# Substitutions in a minibinder against a Spaetzle domain-containing protein

The target is a Spaetzle domain-containing protein from Lymnaea stagnalis.

Target sequence: MECCPSETHYIHPRAGISRGGWLLEIYRDERTMQKFYQTACKDDVRDQPCHYIKHEYQPASRCVQRFSYVYAFVRFFNVSENFRLDYIRVKSSCSCELDLTLQDEIELH

Starting binder sequence: PSAEDVQKAIKEAGFSEETTQKALSLLDKVKDKGDKPLSAFLKFLLAIKKVKKDNSSANIEKLKKKASSFAALMDNEVEVYDMIVDILKAEFAN

Co-folded model of the target and the binder:
């Protein structure tokens, strides 16, 4: 039983976002597909109040999609470049956050 | 812009049939995400048109920036990133 239900799948993306915010092409050929283990909040869970917490706290809670960076063999789309290793962003977990500032606003109303 | 405005822009852009169909499919993913993603998508499409007309280094760099900015607004949706690359390959890869 999870406060923020999630799904984990291997994905085989052709592109990703680097630490610098750039969209990069991920290397792929007939024999090689780079695969990644991604954990995403379920669609009806992401950004919603958390499960299994006290009702009074639920309005101040939110299930947040977390990310990590993994190495991948990548390049800019402009195909004149060689592929190189760089970090790309992947979904890594779905976790519950309580916003104390938002909790204070809810109590005032 | 509305999703209908972007749809018209795709159809009138003079892209290949392959690119047109890929862009229309991507619009289906973007249309429910609000005004910022729609605007960024349109700017990405316009940057493609500009590189096709004038393939200068400056226009290519602008295209890279517009593609990256649009991708950043799409909640790290891997399927969307793949579709962006597919559009770029359909228009420029050869």
């Amino acid at each position: 039983m999870e406060c923020c239900p999630s799904e984990t799948h291997y994905i085989h993306p052709r592109a990703g976002i680097s630490r610098g915010g750039w969209l990069l092409e991920i290397y792929r050929d007939e024999r090689t597909m780079q695969k990644f283990y991604q954990t995403a909040c379920k669609d009806d869970v992401r950004d919603q109040p958390c499960h299994y917490i006290k009702h009074e706290y639920q309005p101040a809670s939110r299930c947040v999609q977390r990310f990590s960076y993994v190495y991948a063999f990548v390049r800019f789309f402009n195909v004149s470049e060689n592929f190189r290793l760089d970090y790309i962003r992947v979904k890594s977990s779905c976790s519950c956050e309580l916003d104390l500032t938002l909790q204070d606003e809810i109590e005032l109303h | 812009p509305s999703a209908e405005d972007v749809q018209k822009a795709i159809k009138e852009a003079g892209f290949s049939e392959e690119t047109t169909q890929k862009a229309l499919s991507l619009l289906d993913k973007v249309k429910d995400k609000g005004d910022k993603p729609l605007s960024a998508f349109l700017k990405f499409l316009l940057a493609i048109k500009k590189v096709k007309k004038d393939n200068s280094s400056a226009n290519i760099e602008k295209l890279k920036k517009k593609a990256s900015s649009f991708a950043a607004l799409m909640d790290n949706e891997v399927e969307v990133y793949d579709m962006i690359v597919d559009i770029l390959k359909a228009e420029f890869a050869n």

All structures and binding outcomes described here are computed predictions, not laboratory measurements.

## Lys64Pro + Lys65Gln

Q: What does Lys64Pro + Lys65Gln do in the binder's helix 4?

A: Predicted binding is much weaker than for the starting design, which remains the parent. The lysines lie against target Phe76 and Trp22, respectively, whereas the mutant has no reliable pose. Proline lacks a backbone amide hydrogen and may disrupt the helix, though neither substitution is tested alone.

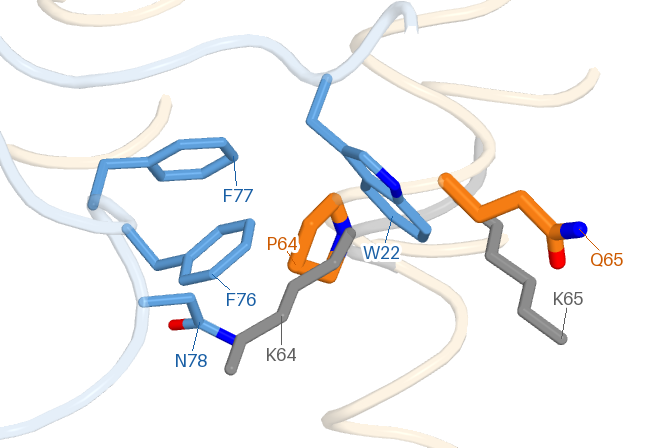
Lys64Pro + Lys65Gln near target Trp22 and Phe76, with old side chains gray, new ones orange and target residues blue. Throughout, dashed lines are the polar contacts of just the one model drawn; the description keeps to bonds found in a majority of the models.

## Asn76Gln

Q: How does lengthening a binder loop residue with Asn76Gln affect the complex?

A: Predicted binding is essentially unchanged, and the parent stays. The longer amide leaves target Phe67 to touch and hydrogen-bond with target Arg46. Binder Leu63 gains contact with target Phe77 while binder Val78 loses target Pro13, so the exchanges may cancel.

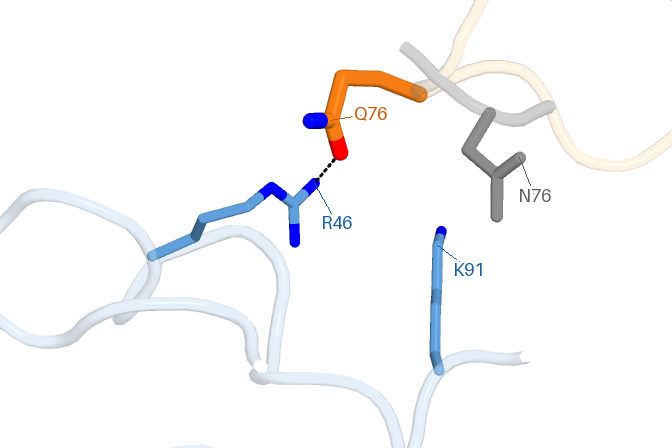
Asn76Gln near target Arg46 and Lys91, with the parent overlaid on the mutant's pose.

## Glu61Ala + Lys64Thr

Q: What follows from Glu61Ala + Lys64Thr in helix 4?

A: The pair is predicted to destabilize the complex greatly. In the parent, Glu61 only grazes target Trp22, while Lys64 rests on target Phe76. The mutant cannot be placed with confidence. Short, branched threonine may suit both helix and contact poorly, but alanine could contribute too.

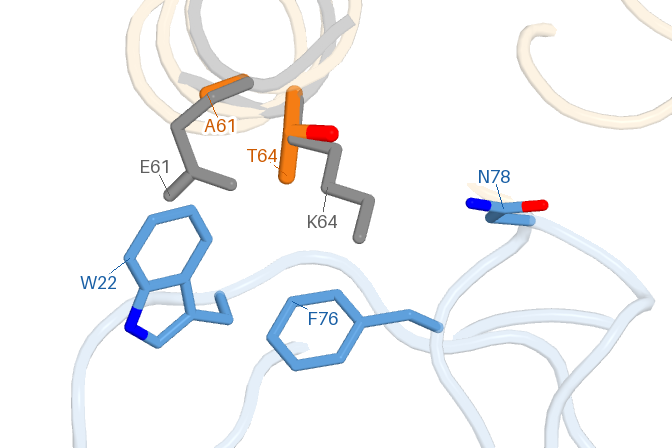
Glu61Ala + Lys64Thr overlaid on the parent's pose, near target Trp22 and Phe76.

## Glu77Asp + Leu88Val

Q: What happens when Glu77Asp + Leu88Val shortens two binder side chains?

A: Predicted binding is stronger, and this mutant becomes the parent. Loop position 77 has no lasting target contact either way, and Val88 in helix 5 retains leucine's contact with target Phe77. Binder Ala67 now meets that ring, binder Val85 meets target Leu23, and binder Asn76 gains a backbone hydrogen bond to target Lys91. The helices may seat better, though neither substitution can be credited alone.

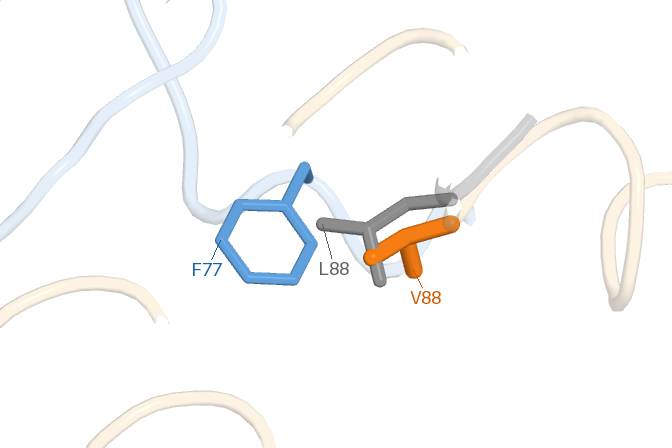
Leu88Val beside target Phe77.

## Ala67Met + Ser68Leu

Q: How does helix 4 respond to Ala67Met + Ser68Leu?

A: Predicted binding becomes far weaker. The parent's Ala67 touches target Phe77, while its Ser68 lies against target Trp22 and hydrogen-bonds to the target's Leu23 backbone. No dependable pose emerges for the mutant. Both larger side chains may crowd the interface, and leucine has no hydroxyl to offer.

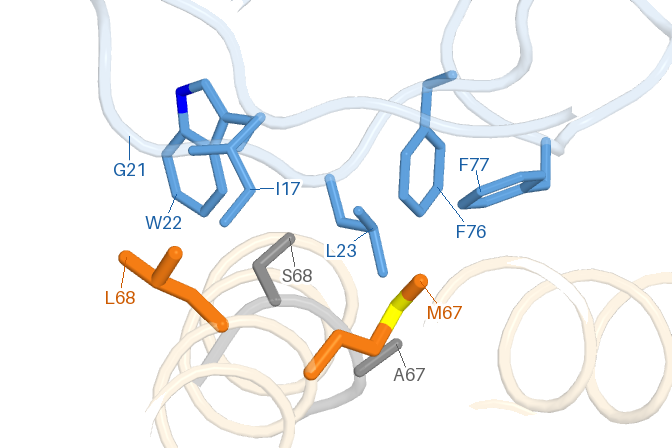
Ala67Met + Ser68Leu near target Trp22, Leu23 and Phe77.

## Lys64Tyr + Ser68Trp

Q: What comes of adding aromatic rings through Lys64Tyr + Ser68Trp?

A: The substitutions are predicted to destabilize the complex severely. Binder Lys64 and Ser68 both contact target Trp22 in the parent, with Lys64 also reaching target Phe76. The mutant's placement is uncertain. Rings can pair well with an aromatic surface, but they need room that may be missing here.

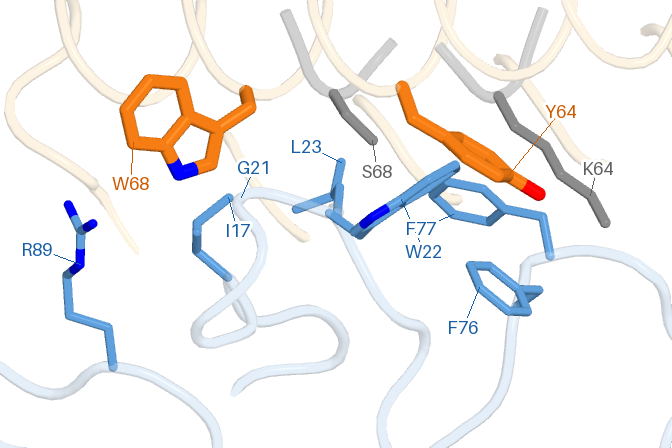
Lys64Tyr + Ser68Trp near target Trp22, Leu23 and Phe76.

## Lys64Gln

Q: What is the effect of Lys64Gln, which swaps a charge for a neutral amide?

A: It is predicted to stabilize the complex and is carried forward. Glutamine keeps the contacts with target Trp22 and Phe76, adds target Phe77, and hydrogen-bonds to that residue's backbone. This mix of packing and polar bonding plausibly outweighs binder Val85 losing contact with target Leu23 and Phe77.

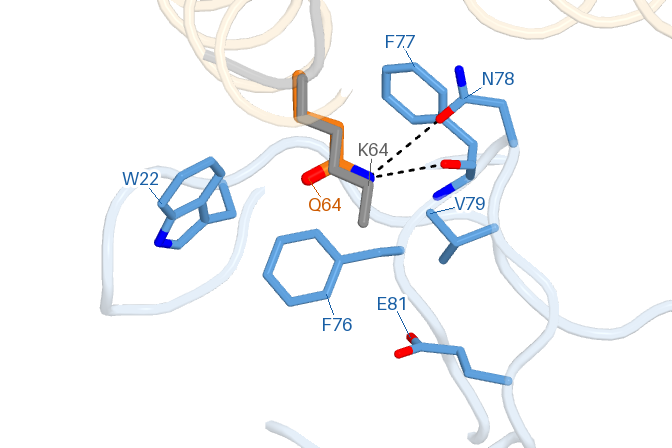
Lys64Gln among target Trp22, Phe76, Phe77 and Asn78.

## Val88Ile

Q: Does the extra carbon of Val88Ile matter in helix 5?

A: Predicted binding is much weaker. Valine touches target Phe77 and Asn78, but isoleucine keeps only Phe77. Binder Asp82 also loses its hydrogen bond to the target's Ala15 backbone, suggesting a shift of the helix, although these changes hardly explain so large a drop.

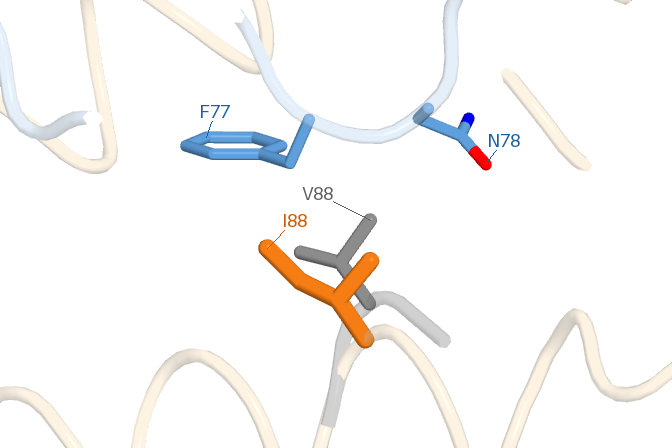
Val88Ile beside target Phe77 and Asn78.

## Ile60Ser + Val88Ile

Q: How does the combination Ile60Ser + Val88Ile fare?

A: Predicted binding is about level with the parent's, so neither substitution is kept. In helix 4, Ile60 brushes target Asn78 and Val79, and serine brushes only Asn78. The losses seen with Val88Ile alone recur. Serine apparently offsets isoleucine's cost, but the contacts do not show how.

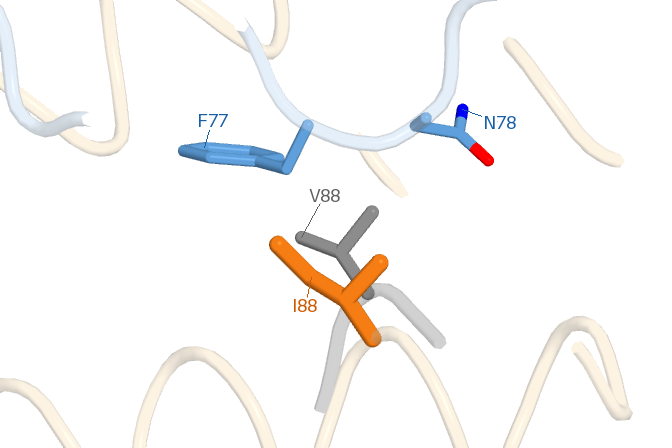
Val88Ile in the double mutant, with target Phe77 and Asn78.

## Asp75Arg

Q: What does reversing a binder loop charge with Asp75Arg do?

A: It is predicted to destabilize the complex sharply. Aspartate only skims target Lys91. Arginine makes backbone hydrogen bonds to target Arg46 and Lys91 and a salt bridge to target Asp47, but lies against the similarly charged Arg46. Despite gains elsewhere, binder Ala71 also loses target Leu23, and binder Asp82 its bond to target Ala15. Repulsion and these losses may outweigh the new contacts.

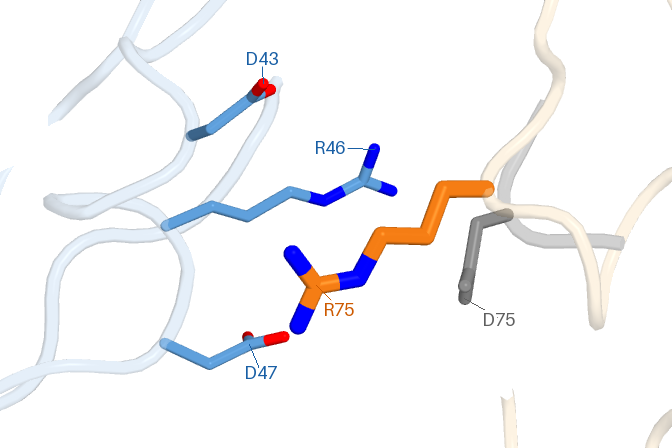
Asp75Arg near target Asp43, Arg46 and Asp47.

## Gln64Phe + Asp82Tyr

Q: What results from Gln64Phe + Asp82Tyr, in helices 4 and 5?

A: Much weaker binding is predicted, with no trustworthy pose. The substitutions remove the amide that bonds to the target's Phe77 backbone and the carboxylate that pairs with target Arg14. Added bulk or lost polar contacts could be responsible.

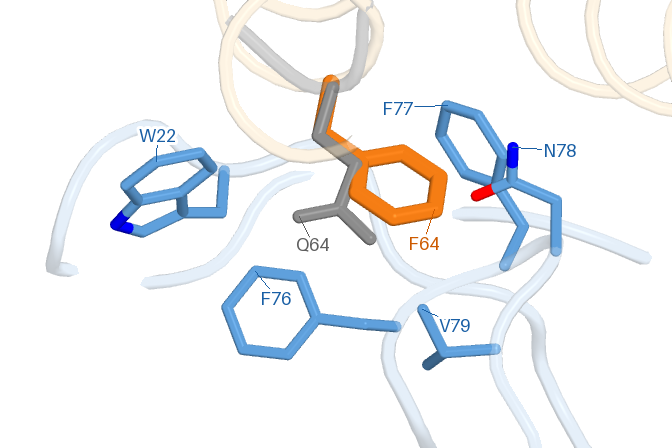
Gln64Phe overlaid on the parent's pose, near target Trp22, Phe76 and Phe77.

## Gln64Tyr + Asn76Trp

Q: How does Gln64Tyr + Asn76Trp compare with the parent?

A: Its predicted binding is far weaker. Tyrosine keeps glutamine's aromatic neighbors and adds target Asn78, but loses the hydrogen bond to target Phe77. Tryptophan still touches target Phe67, without asparagine's bonds to target Arg89 and Lys91. The large rings may fit too poorly to repay the lost bonds.

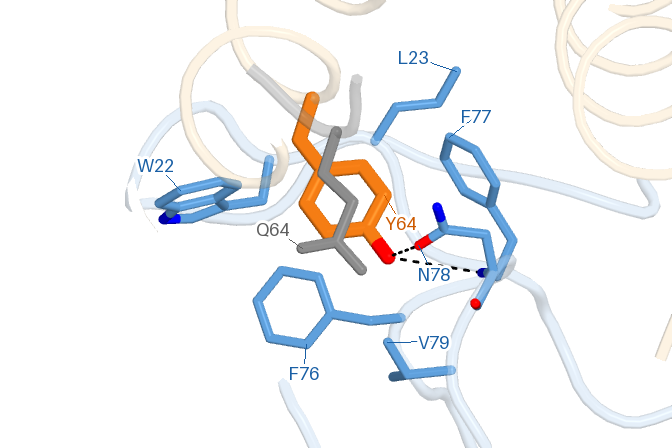
Gln64Tyr among target Trp22, Phe76, Phe77 and Asn78.

## Ala71Asn + Lys89Tyr

Q: Where does Ala71Asn + Lys89Tyr leave the binder?

A: The pair is predicted to destabilize the complex greatly, and no convincing pose is found. In the parent, Ala71 of helix 4 touches target Leu23, and Lys89 of helix 5 forms a salt bridge with target Glu25. A polar amide facing leucine and the loss of that charge pair are both plausible causes.

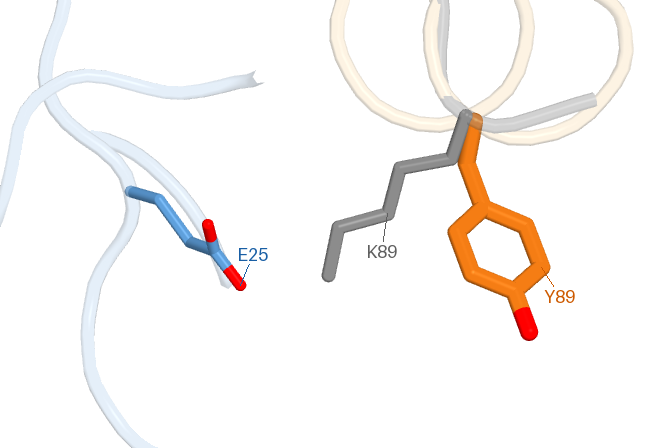
Lys89Tyr overlaid on the parent's pose, beside target Glu25.

## Asn76Gly + Asp82Ala

Q: What happens when Asn76Gly + Asp82Ala trims the loop and helix 5?

A: Predicted binding is stronger, making this mutant the parent. Glycine gives up asparagine's hydrogen bonds and only brushes target Phe67 and Lys91. Alanine still touches target Arg14, but lacks aspartate's salt bridge and bonds to the target backbone.

Elsewhere, binder Ile60 gains a backbone hydrogen bond to target Asn78, and binder Ala71 reaches target Ile17. Binder Gln64 trades its contact and bond with target Phe77 for contact with Asn78, which binder Val88 leaves. Smaller residues may let the binder settle differently, though their separate effects are unknown.

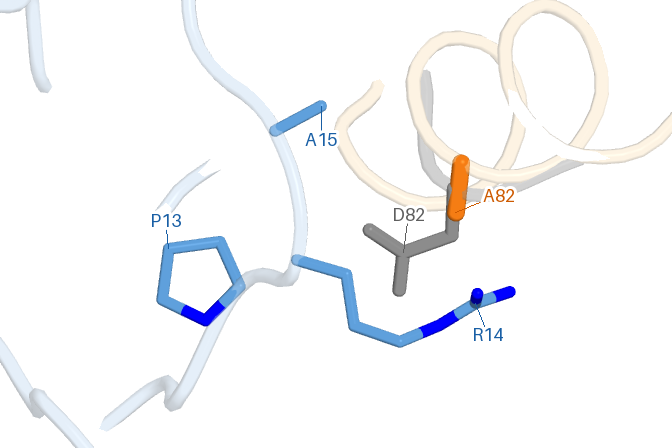
Asp82Ala near target Pro13, Arg14 and Ala15.

## Ala72Leu + Val85Ser

Q: What does Ala72Leu + Val85Ser do across helices 4 and 5?

A: Predicted binding is weaker. Leucine rests against target Ile17, which alanine scarcely reaches, but serine largely gives up valine's contact with target Phe77. Binder Ile60 also loses its bond to target Asn78. A polar group beside the phenyl ring may cost more than leucine adds.

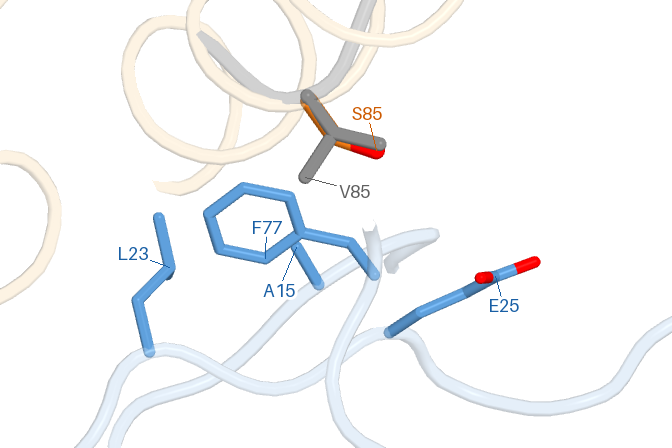
Val85Ser near target Leu23, Glu25 and Phe77.

## Glu61Leu + Tyr81Leu

Q: How do the two leucines of Glu61Leu + Tyr81Leu perform?

A: They are predicted to destabilize the complex. Binder Leu61 reaches target Trp22, where glutamate has no stable contact. In helix 5, Leu81 retains tyrosine's target partners Ala15, Gly16, Ile17 and Leu23. The contacts leave the result unexplained, although a broad ring may cover this patch better.

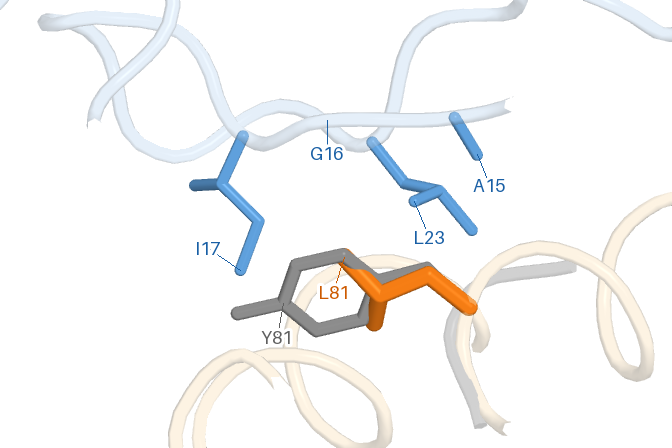
Tyr81Leu beside target Ala15, Gly16, Ile17 and Leu23.

## Ser68Ala + Tyr81Leu

Q: What is the outcome of Ser68Ala + Tyr81Leu?

A: Predicted binding is much weaker. Alanine loses serine's hydrogen bond to the target's Leu23 backbone and hardly reaches target Trp22. Binder Leu81 misses target Gly16, and binder Ala71 loses target Ile17. The drop exceeds that of the other Tyr81Leu mutant, suggesting that the serine hydroxyl matters, though Ser68Ala is not tested alone.

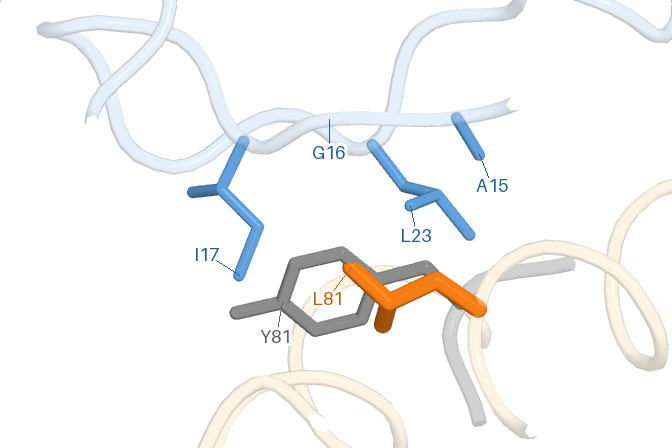
Tyr81Leu in this mutant, with target Ala15, Gly16, Ile17 and Leu23.

## Lys64Gln + Asn76Gly + Glu77Asp + Asp82Ala + Leu88Val

The best design carries these five substitutions. Its predicted binding is far stronger than the starting design's, and its interface is modelled with confidence.

Final binder sequence: PSAEDVQKAIKEAGFSEETTQKALSLLDKVKDKGDKPLSAFLKFLLAIKKVKKDNSSANIEKLQKKASSFAALMDGDVEVYAMIVDIVKAEFAN

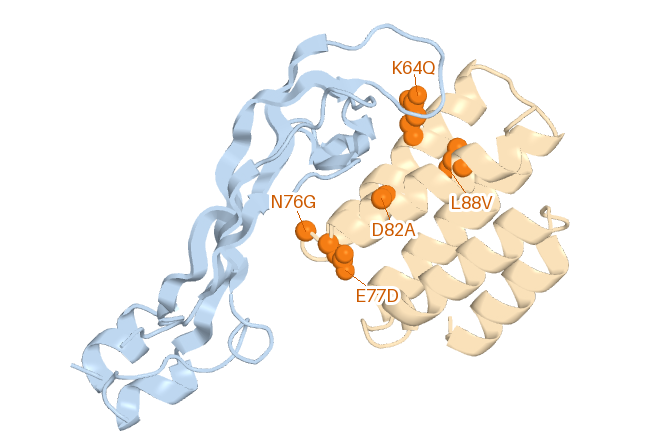
The final complex, with the target pale blue, the binder pale orange and the substituted side chains as orange spheres.

## What this target wants from a binder

The predictions favor helices 4 and 5 fitting closely against the target's Ile17, Trp22, Leu23, Phe76 and Phe77. On binder helix 4, they favor glutamine at 64, which combines aromatic contacts with a hydrogen bond, finally to target Asn78. They also favor a small hydrogen-bonding serine at 68 and alanines at 67 and 71.

On binder helix 5, the preferred pattern is tyrosine at 81 and nonpolar side chains at 84, 85 and 88, with valine at the last two. Binder Asp86 and Lys89 supply charges complementary to target Arg14 and Glu25. Small residues at binder positions 76 and 82 are favored as a pair, even at the price of polar contacts.

The predictions argue against proline in helix 4, bulky residues at binder positions 67 and 68, aromatic rings at 64, and arginine at 75 beside target Arg46. Apart from the last, these cautions rest on double mutants, so they apply most firmly to the combinations tried.